The site on AbiEi, an abortive infection protein from Bifidobacterium longum, poses a problem of mixed chemistry. Its helices expose methionine, leucine and valine beside charged side chains, while an adjoining loop presents arginine, asparagine and open backbone. A nanobody has to cover the greasy surface without stranding the polar groups. No binding was measured; all structures and effects here come from prediction.

Target, possibly a single domain: MRKVADNRFAIGLASAITMFGHTVRVYDLERTICDLFRSRSTVDPQDLQSAFQNYMRSAHTDLVKLMNYAHEFRLVNVMRPYLEAVMPA

Starting nanobody: QVQLVETGGGLVQPGGSLKLSCAASGSISRISVMGWYRQAPGKQRELVATMIKKRPITSEDSVKGRFTISRDNAKNTVYLQMNSLKPEDTAVYYCNAIDDTDDDLDYWGQGTQVTVSS

The two are predicted to dock like this:
Amino acid sequence: MRKVADNRFAIGLASAITMFGHTVRVYDLERTICDLFRSRSTVDPQDLQSAFQNYMRSAHTDLVKLMNYAHEFRLVNVMRPYLEAVMPA
Amino acid sequence: QVQLVETGGGLVQPGGSLKLSCAASGSISRISVMGWYRQAPGKQRELVATMIKKRPITSEDSVKGRFTISRDNAKNTVYLQMNSLKPEDTAVYYCNAIDDTDDDLDYWGQGTQVTVSS
Repeated sequence: MRKVADNRFAIGLASAITMFGHTVRVYDLERTICDLFRSRSTVDPQDLQSAFQNYMRSAHTDLVKLMNYAHEFRLVNVMRPYLEAVMPA
Repeated sequence: QVQLVETGGGLVQPGGSLKLSCAASGSISRISVMGWYRQAPGKQRELVATMIKKRPITSEDSVKGRFTISRDNAKNTVYLQMNSLKPEDTAVYYCNAIDDTDDDLDYWGQGTQVTVSS
């Protein structure tokens, strides 16, 4: 059973400026990764692994933020093998 | 049933150091991930450092390389070495552990107060 809480909806919400100068609200990369894991039963496993590897190679990785979101969404155990596979020993 | 006990908190001057300890007991084979959170007055609890098996993950943005997490497997204890402490580090520090098979089960210590003030 997935917990529903108002503050979890806003986890990872950030602001961005469009090319036309408008402010919009978007989820950060870490929240996007968590959302993919939350929907993993409907996502091709190869696409999930590729998205995670691409995230881990990006210049803007924040692993503490990722783990904090994963804890809030009850995804730590699901995500752990993916982290262990790509992290340096 | 896992119990976590934090020690090592206290009052320290800016620039000082503290080493927090979190000793785990009970059904410790059930623990997959352990970490340190902190909660300052009026703020939400935030993850400061975590240990995934043998791999430490520390927040560079919030602590800028001043904190190091380590683990003594023989003692089932994780440590948080805190150096160059600043008043902004004042908070209650909590140890957290997550059950290996059930993310809905996590364990928290009672917290230990760290106060950085002259």

Numbering is sequential along each chain, with no antibody scheme. All mutations are in the nanobody, and each variant is compared with the parent sequence, the best design up to that point.

I52→N/I98→R/D99→I, placed in the parent sequence, shifts predicted binding very unfavorably. In the parent, I52 in CDR2 rests against target M67, R80, L83 and E84. In CDR3, I98 covers target H71 and V76, and the D99 backbone hydrogen-bonds to target N77. The variant has no reliable pose, but making both isoleucines polar plausibly costs hydrophobic contact.

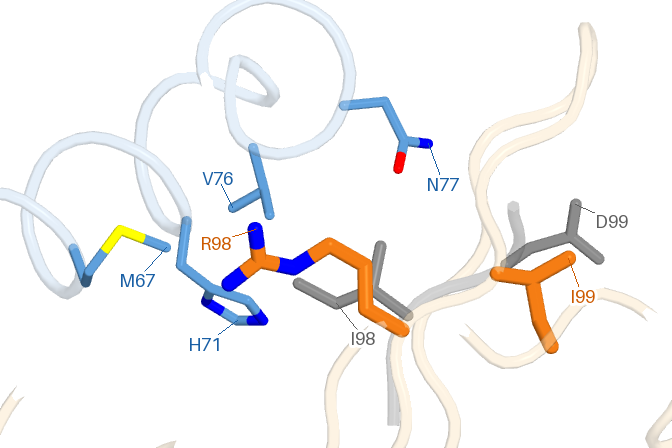
I98→R/D99→I laid onto the parent's pose near target H71, V76 and N77, with old side chains gray, new ones orange and target residues blue. Dashes in these pictures mark polar contacts in a single prediction; a bond that most other predictions lack is treated as absent in the text.

For R55→T/I57→V/I98→G, the direction of predicted binding is steeply downward. In CDR2, R55 hydrogen-bonds to the backbone of target E84 and leans on M87, while I57 meets target L63, V64 and M87. All three replacements are smaller and may leave surface uncovered, though the model cannot place this variant with confidence.

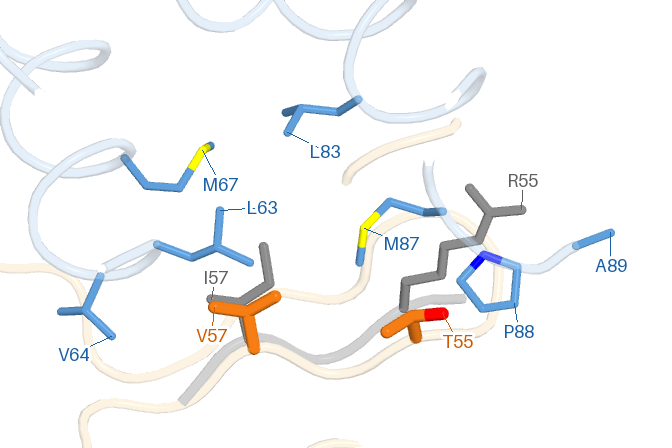
R55→T/I57→V beside target L63, V64 and M87.

Once D103→L is made, the modelled interaction is severely undermined. This CDR3 aspartate hydrogen-bonds to the backbone of target L75, V76 and N77, and to the N77 side chain. Leucine is similar in size but cannot accept hydrogen bonds, which probably explains why no dependable pose remains.

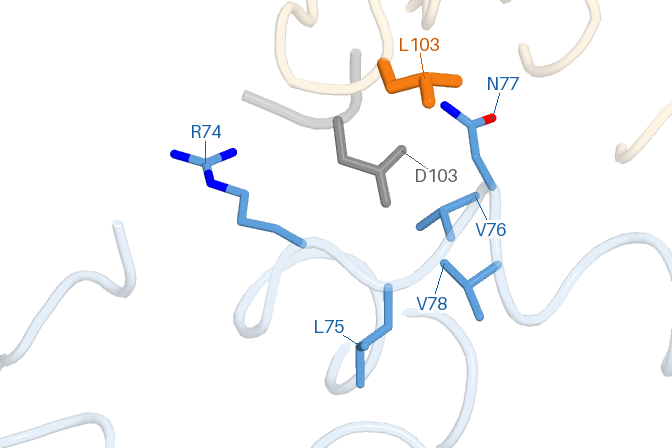
D103→L laid onto the parent's pose along target R74 to V78.

I52→Y/R55→I/S59→Y moves predicted binding far in the unfavorable direction. The parent's I52 sits among target M67, R80 and L83, and S59 in CDR2 lies against target V64. Tyrosines could crowd both spots, and I55 lacks the side chain that bonded to the target's E84 backbone. With the pose uncertain, these possibilities stay unresolved.

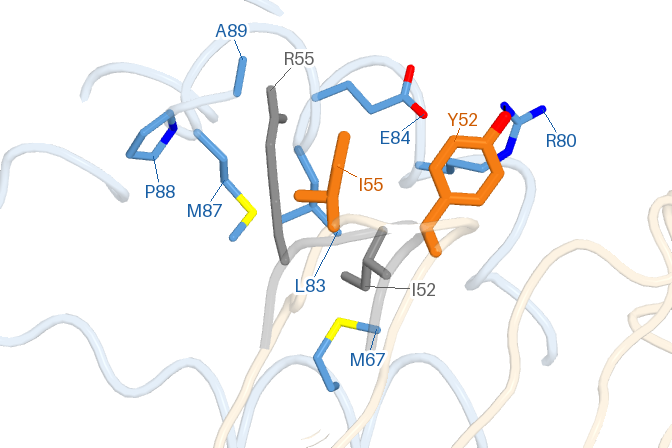
I52→Y/R55→I near target M67, R80, L83, E84 and M87.

With I98→Q alone, predicted binding falls sharply, and no trustworthy pose emerges. Glutamine puts a polar amide where isoleucine covered target H71 and V76. This isolated mutation suggests that the patch needs nonpolar cover in this parent, and may partly explain the earlier variants carrying R98 or G98.

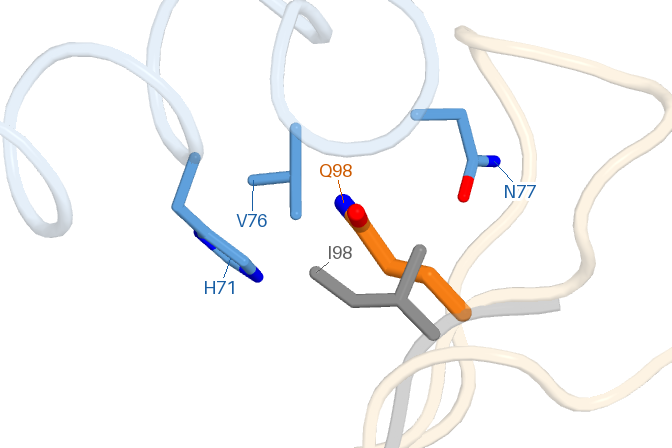
I98→Q beside target H71, V76 and N77.

Once K53→Y/D99→Y/D106→N is made, the computed interaction is greatly weakened. Replacing K53 in CDR2 removes a positive charge near target R80, seemingly a benefit. However, D106 in CDR3 forms a salt bridge with target R74 and a hydrogen bond with H71, and asparagine cannot keep the charge pairing. The pose is uncertain, and the tyrosines may also contribute.

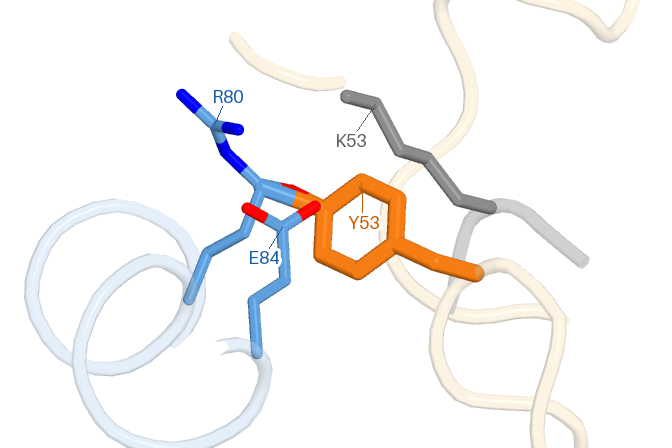
K53→Y near target R80 and E84.

T58→S/N96→D/D102→G shifts predicted binding unfavorably. T58 in CDR2 only grazes target V64, and the CDR3 residues N96 and D102 just brush target H71 and N77, respectively. Such faint contacts do not explain the drop or the loss of a reliable pose.

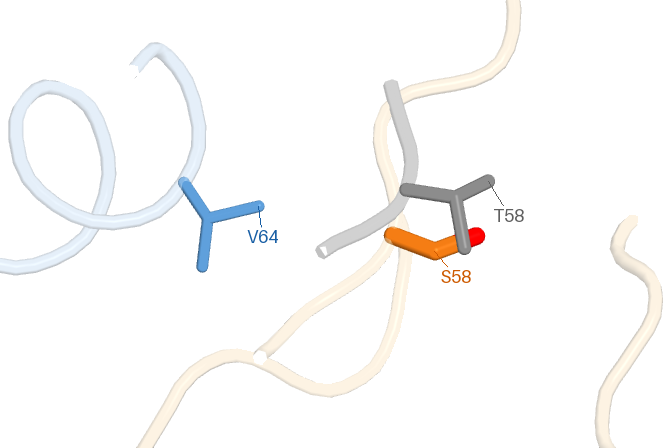
T58→S next to target V64.

For I52→A/D100→N/T101→F, predicted binding heads far downward, with no settled pose. Alanine offers little to the target's M67 and L83. In CDR3, N100 lacks the charge that paired D100 with target R80, and F101 adds bulk at the fringe of target N77. Any of these could be responsible.

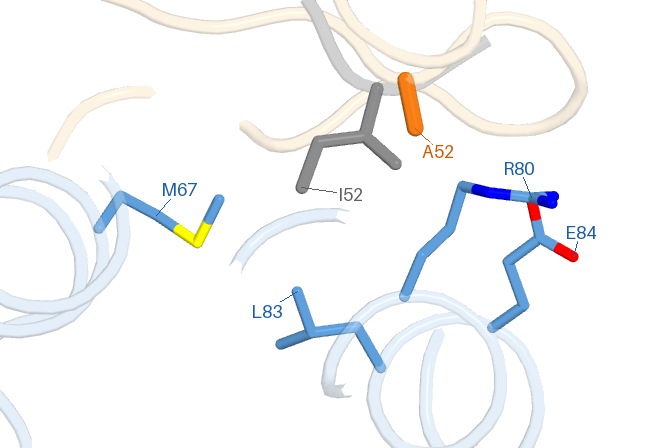
I52→A amid target M67, R80, L83 and E84.

Once R55→V/D100→F/D102→K is made, the predicted interaction is badly undermined. Phenylalanine cannot maintain the salt bridge to target R80, and lysine brings positive charge toward an arginine-bearing surface. Valine also gives up the long reach of R55. Electrostatics is a plausible cause, although the variant's placement is unreliable.

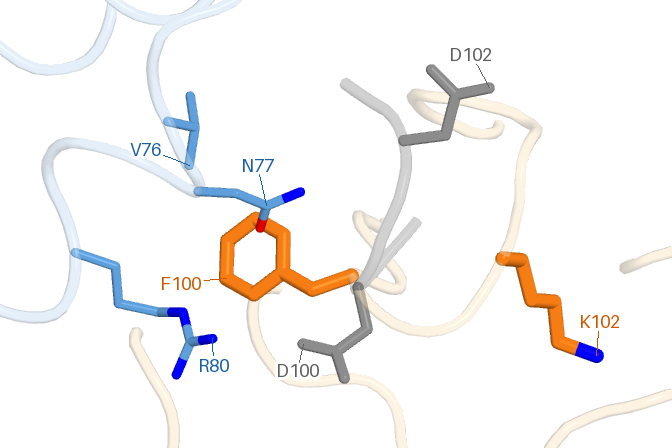
D100→F/D102→K laid onto the parent's pose near target V76, N77 and R80.

I57→V by itself leaves predicted binding about where it was. Valine keeps contact with target L63 but loses V64 and M87. Elsewhere, binder K53 no longer sits close to target R80, and D100 loses its backbone hydrogen bond to target N77. Relieved repulsion may offset the lost contacts. The parent keeps I57.

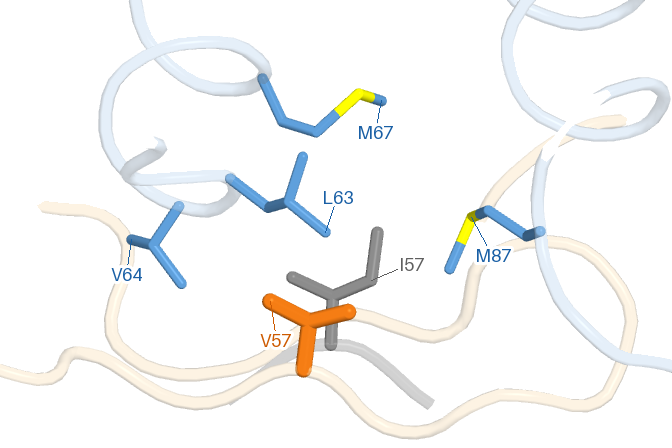
I57→V near target L63, V64, M67 and M87.

With D104→A, predicted binding goes down and the pose becomes doubtful. Alanine removes the CDR3 carboxylate that formed a salt bridge with target R74. That pairing appears useful even though binder D106 also engages the same arginine.

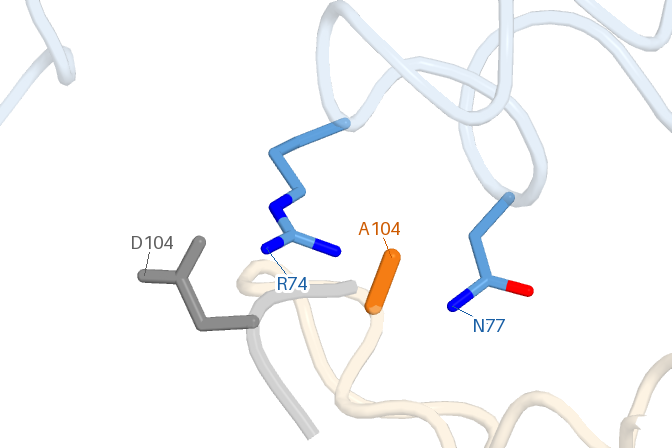
D104→A laid onto the parent's pose beside target R74 and N77.

Once R55→G/T58→N/D102→W is made, the modelled interaction is much weaker. Glycine gives up the arginine's contacts with target E84 and M87, asparagine puts an amide near target V64, and tryptophan adds a large ring near target N77. Without a credible pose, their effects cannot be separated.

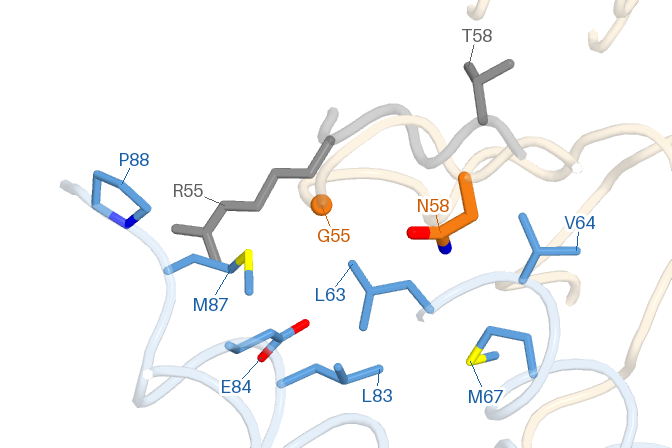
R55→G/T58→N near target V64, M67, E84 and M87.

S32→D/R55→A/I57→F shifts expected binding unfavorably, leaving the pose unclear. S32 in CDR1 hydrogen-bonds to target N77, and aspartate may not preserve that geometry. Alanine shortens position 55, while phenylalanine may fit poorly where I57 met target L63, V64 and M87.

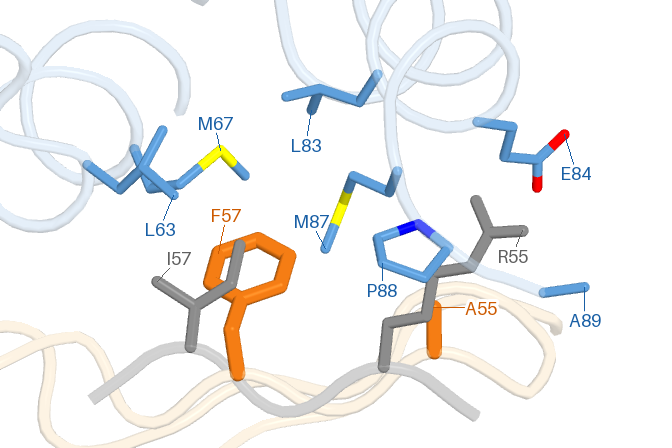
I57→F/R55→A near target L63, M67, E84 and M87.

For N96→E, the predicted direction is downward, again without a firm pose. N96 makes only glancing contact with target H71, so lost contacts explain little. Both acidic replacements here accompany a decline, hinting that more negative charge at the base of CDR3 is unwelcome.

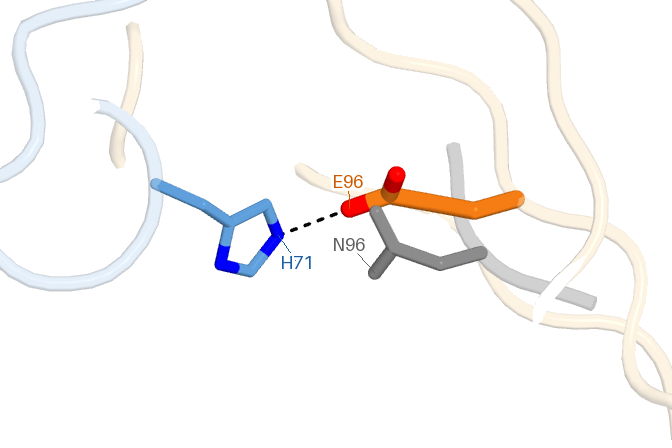
N96→E beside target H71.

Once V33→F is made, the predicted interaction is strengthened. In CDR1, valine reached only target V76, whereas phenylalanine spans M67, H71 and V76, probably covering the nonpolar patch more fully. Binder N96 gains a hydrogen bond to target H71, and I52 trades target R80 and E84 for M87. F33 joins the parent sequence.

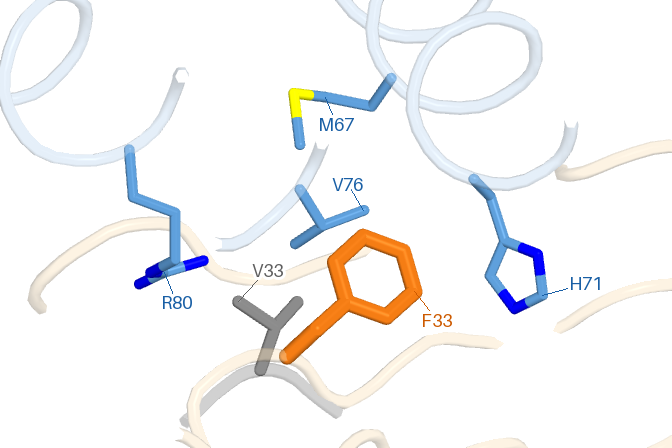
V33→F among target M67, H71, V76 and R80.

M51→R/I98→N/D106→T, placed in this new parent, shifts predicted binding very unfavorably. M51 in CDR2 lies at the edge of target R80, so arginine could repel it. N98 again puts a polar group by target H71 and V76, and T106 cannot form the salt bridge to target R74. The pose is too uncertain to apportion the loss.

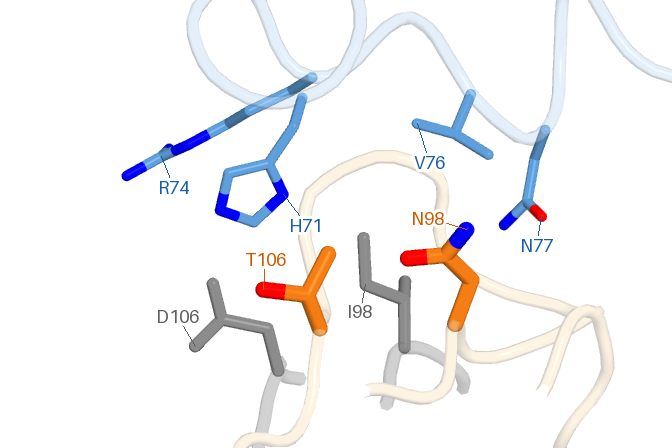
I98→N/D106→T near target H71, R74 and V76.

With I52→T/K54→R/P56→V, all in CDR2, predicted binding moves upward and the pose shifts. I52 lay against target M67, L83 and M87; threonine instead contacts R80 and hydrogen-bonds to E84, a polar pair that seems to suit its hydroxyl. Positions 54 and 56 had no steady contact, but R54 now lies along target E84 and V56 skims M87. Binder F33 exchanges target M67 for R80 and L83. All three mutations carry forward, with the credit shared.

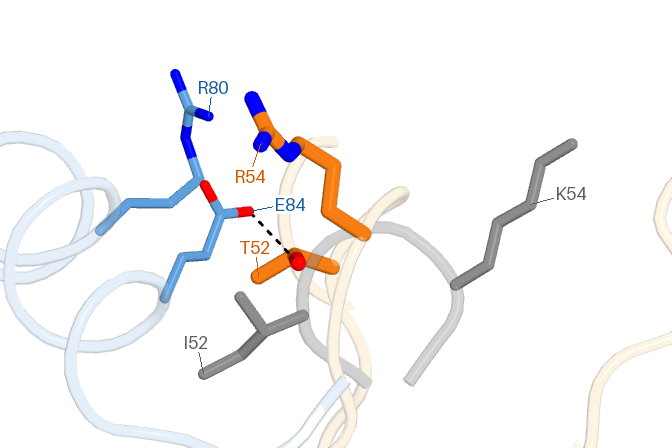
I52→T/K54→R beside target R80 and E84, with the old binder laid onto the new pose.

Once F33→Y/D99→T/D103→E is made, the computed interaction is severely undermined. Tyrosine keeps target V76 but swaps R80 and L83 for M67. T99 retains the backbone hydrogen bond to target N77, whereas E103 loses the aspartate's bond to that residue and scarcely reaches target R74. Binder R55 also loses target M87. The added ring hydroxyl or the longer acid may disturb the fit, and the parent stays unchanged.

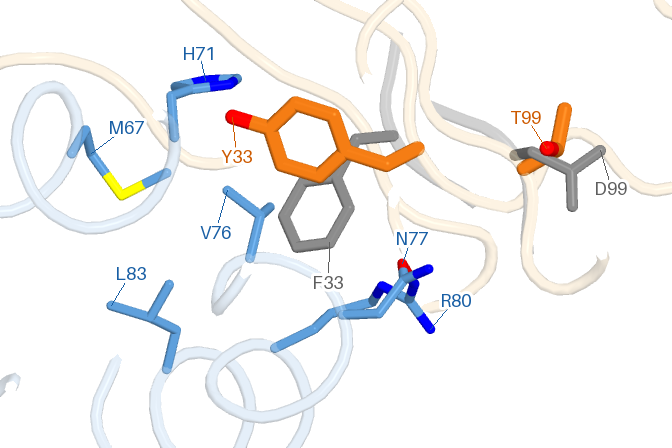
F33→Y/D99→T near target M67, V76, N77, R80 and L83.

R55→G/T58→I/D99→L shifts predicted binding favorably. Glycine surrenders the arginine's hydrogen bonds to the target's E84 and M87 backbone, and only brushes A89. Isoleucine, where threonine grazed target L63, now nestles against L63, V64, M67 and L83. L99 keeps the backbone bond to target N77, which needs no particular side chain. The new hydrophobic contact plausibly outweighs the losses, though no variant isolates it. All three mutations are kept.

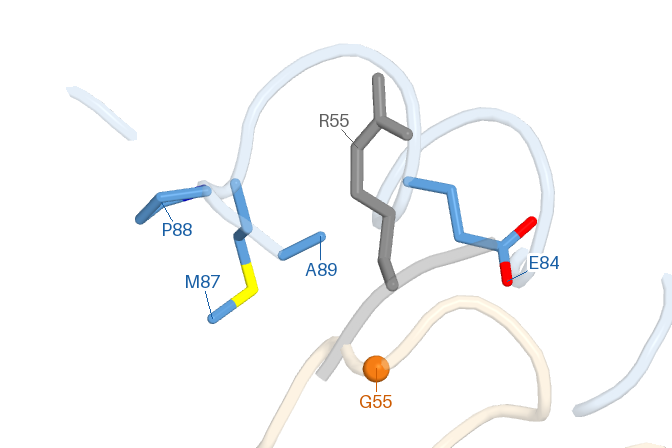
R55→G near target E84, M87, P88 and A89.

The best design overall carries V33→F/I52→T/K54→R/R55→G/P56→V/T58→I/D99→L. It has a confidently modelled interface and is predicted to bind far better than the start.

Final nanobody: QVQLVETGGGLVQPGGSLKLSCAASGSISRISFMGWYRQAPGKQRELVATMTKRGVIISEDSVKGRFTISRDNAKNTVYLQMNSLKPEDTAVYYCNAILDTDDDLDYWGQGTQVTVSS

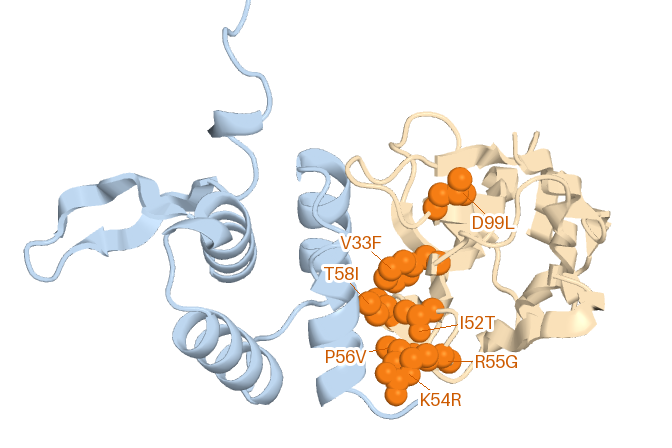
The final complex, with the target pale blue, the nanobody pale orange and side chains that differ from the start as orange spheres.

The predictions favor nonpolar cover for the target's hydrophobic patch: phenylalanine at binder position 33 over target M67, V76 and R80, and isoleucine at 58 against target L63, V64, M67 and L83. Framework L47 and CDR2 V56 border this area at target V64 and M87. Around target E84, they favor a small hydrogen-bonding residue at 52, with R54 alongside.

They also favor an acidic CDR3. In the final model, D100 pairs with target R80 and D106 hydrogen-bonds to target H71. D104 holds the target's L75 to N77 backbone, as D103 did at the start, while binder S32 and the L99 backbone also bond to target N77.

The predictions argue against replacing I98 with a polar residue or glycine, stripping the carboxylate from 103 or 104, and adding an acid at 96. Variants that remove the charge at 100 or 106 also fare poorly, though always in combination with other mutations.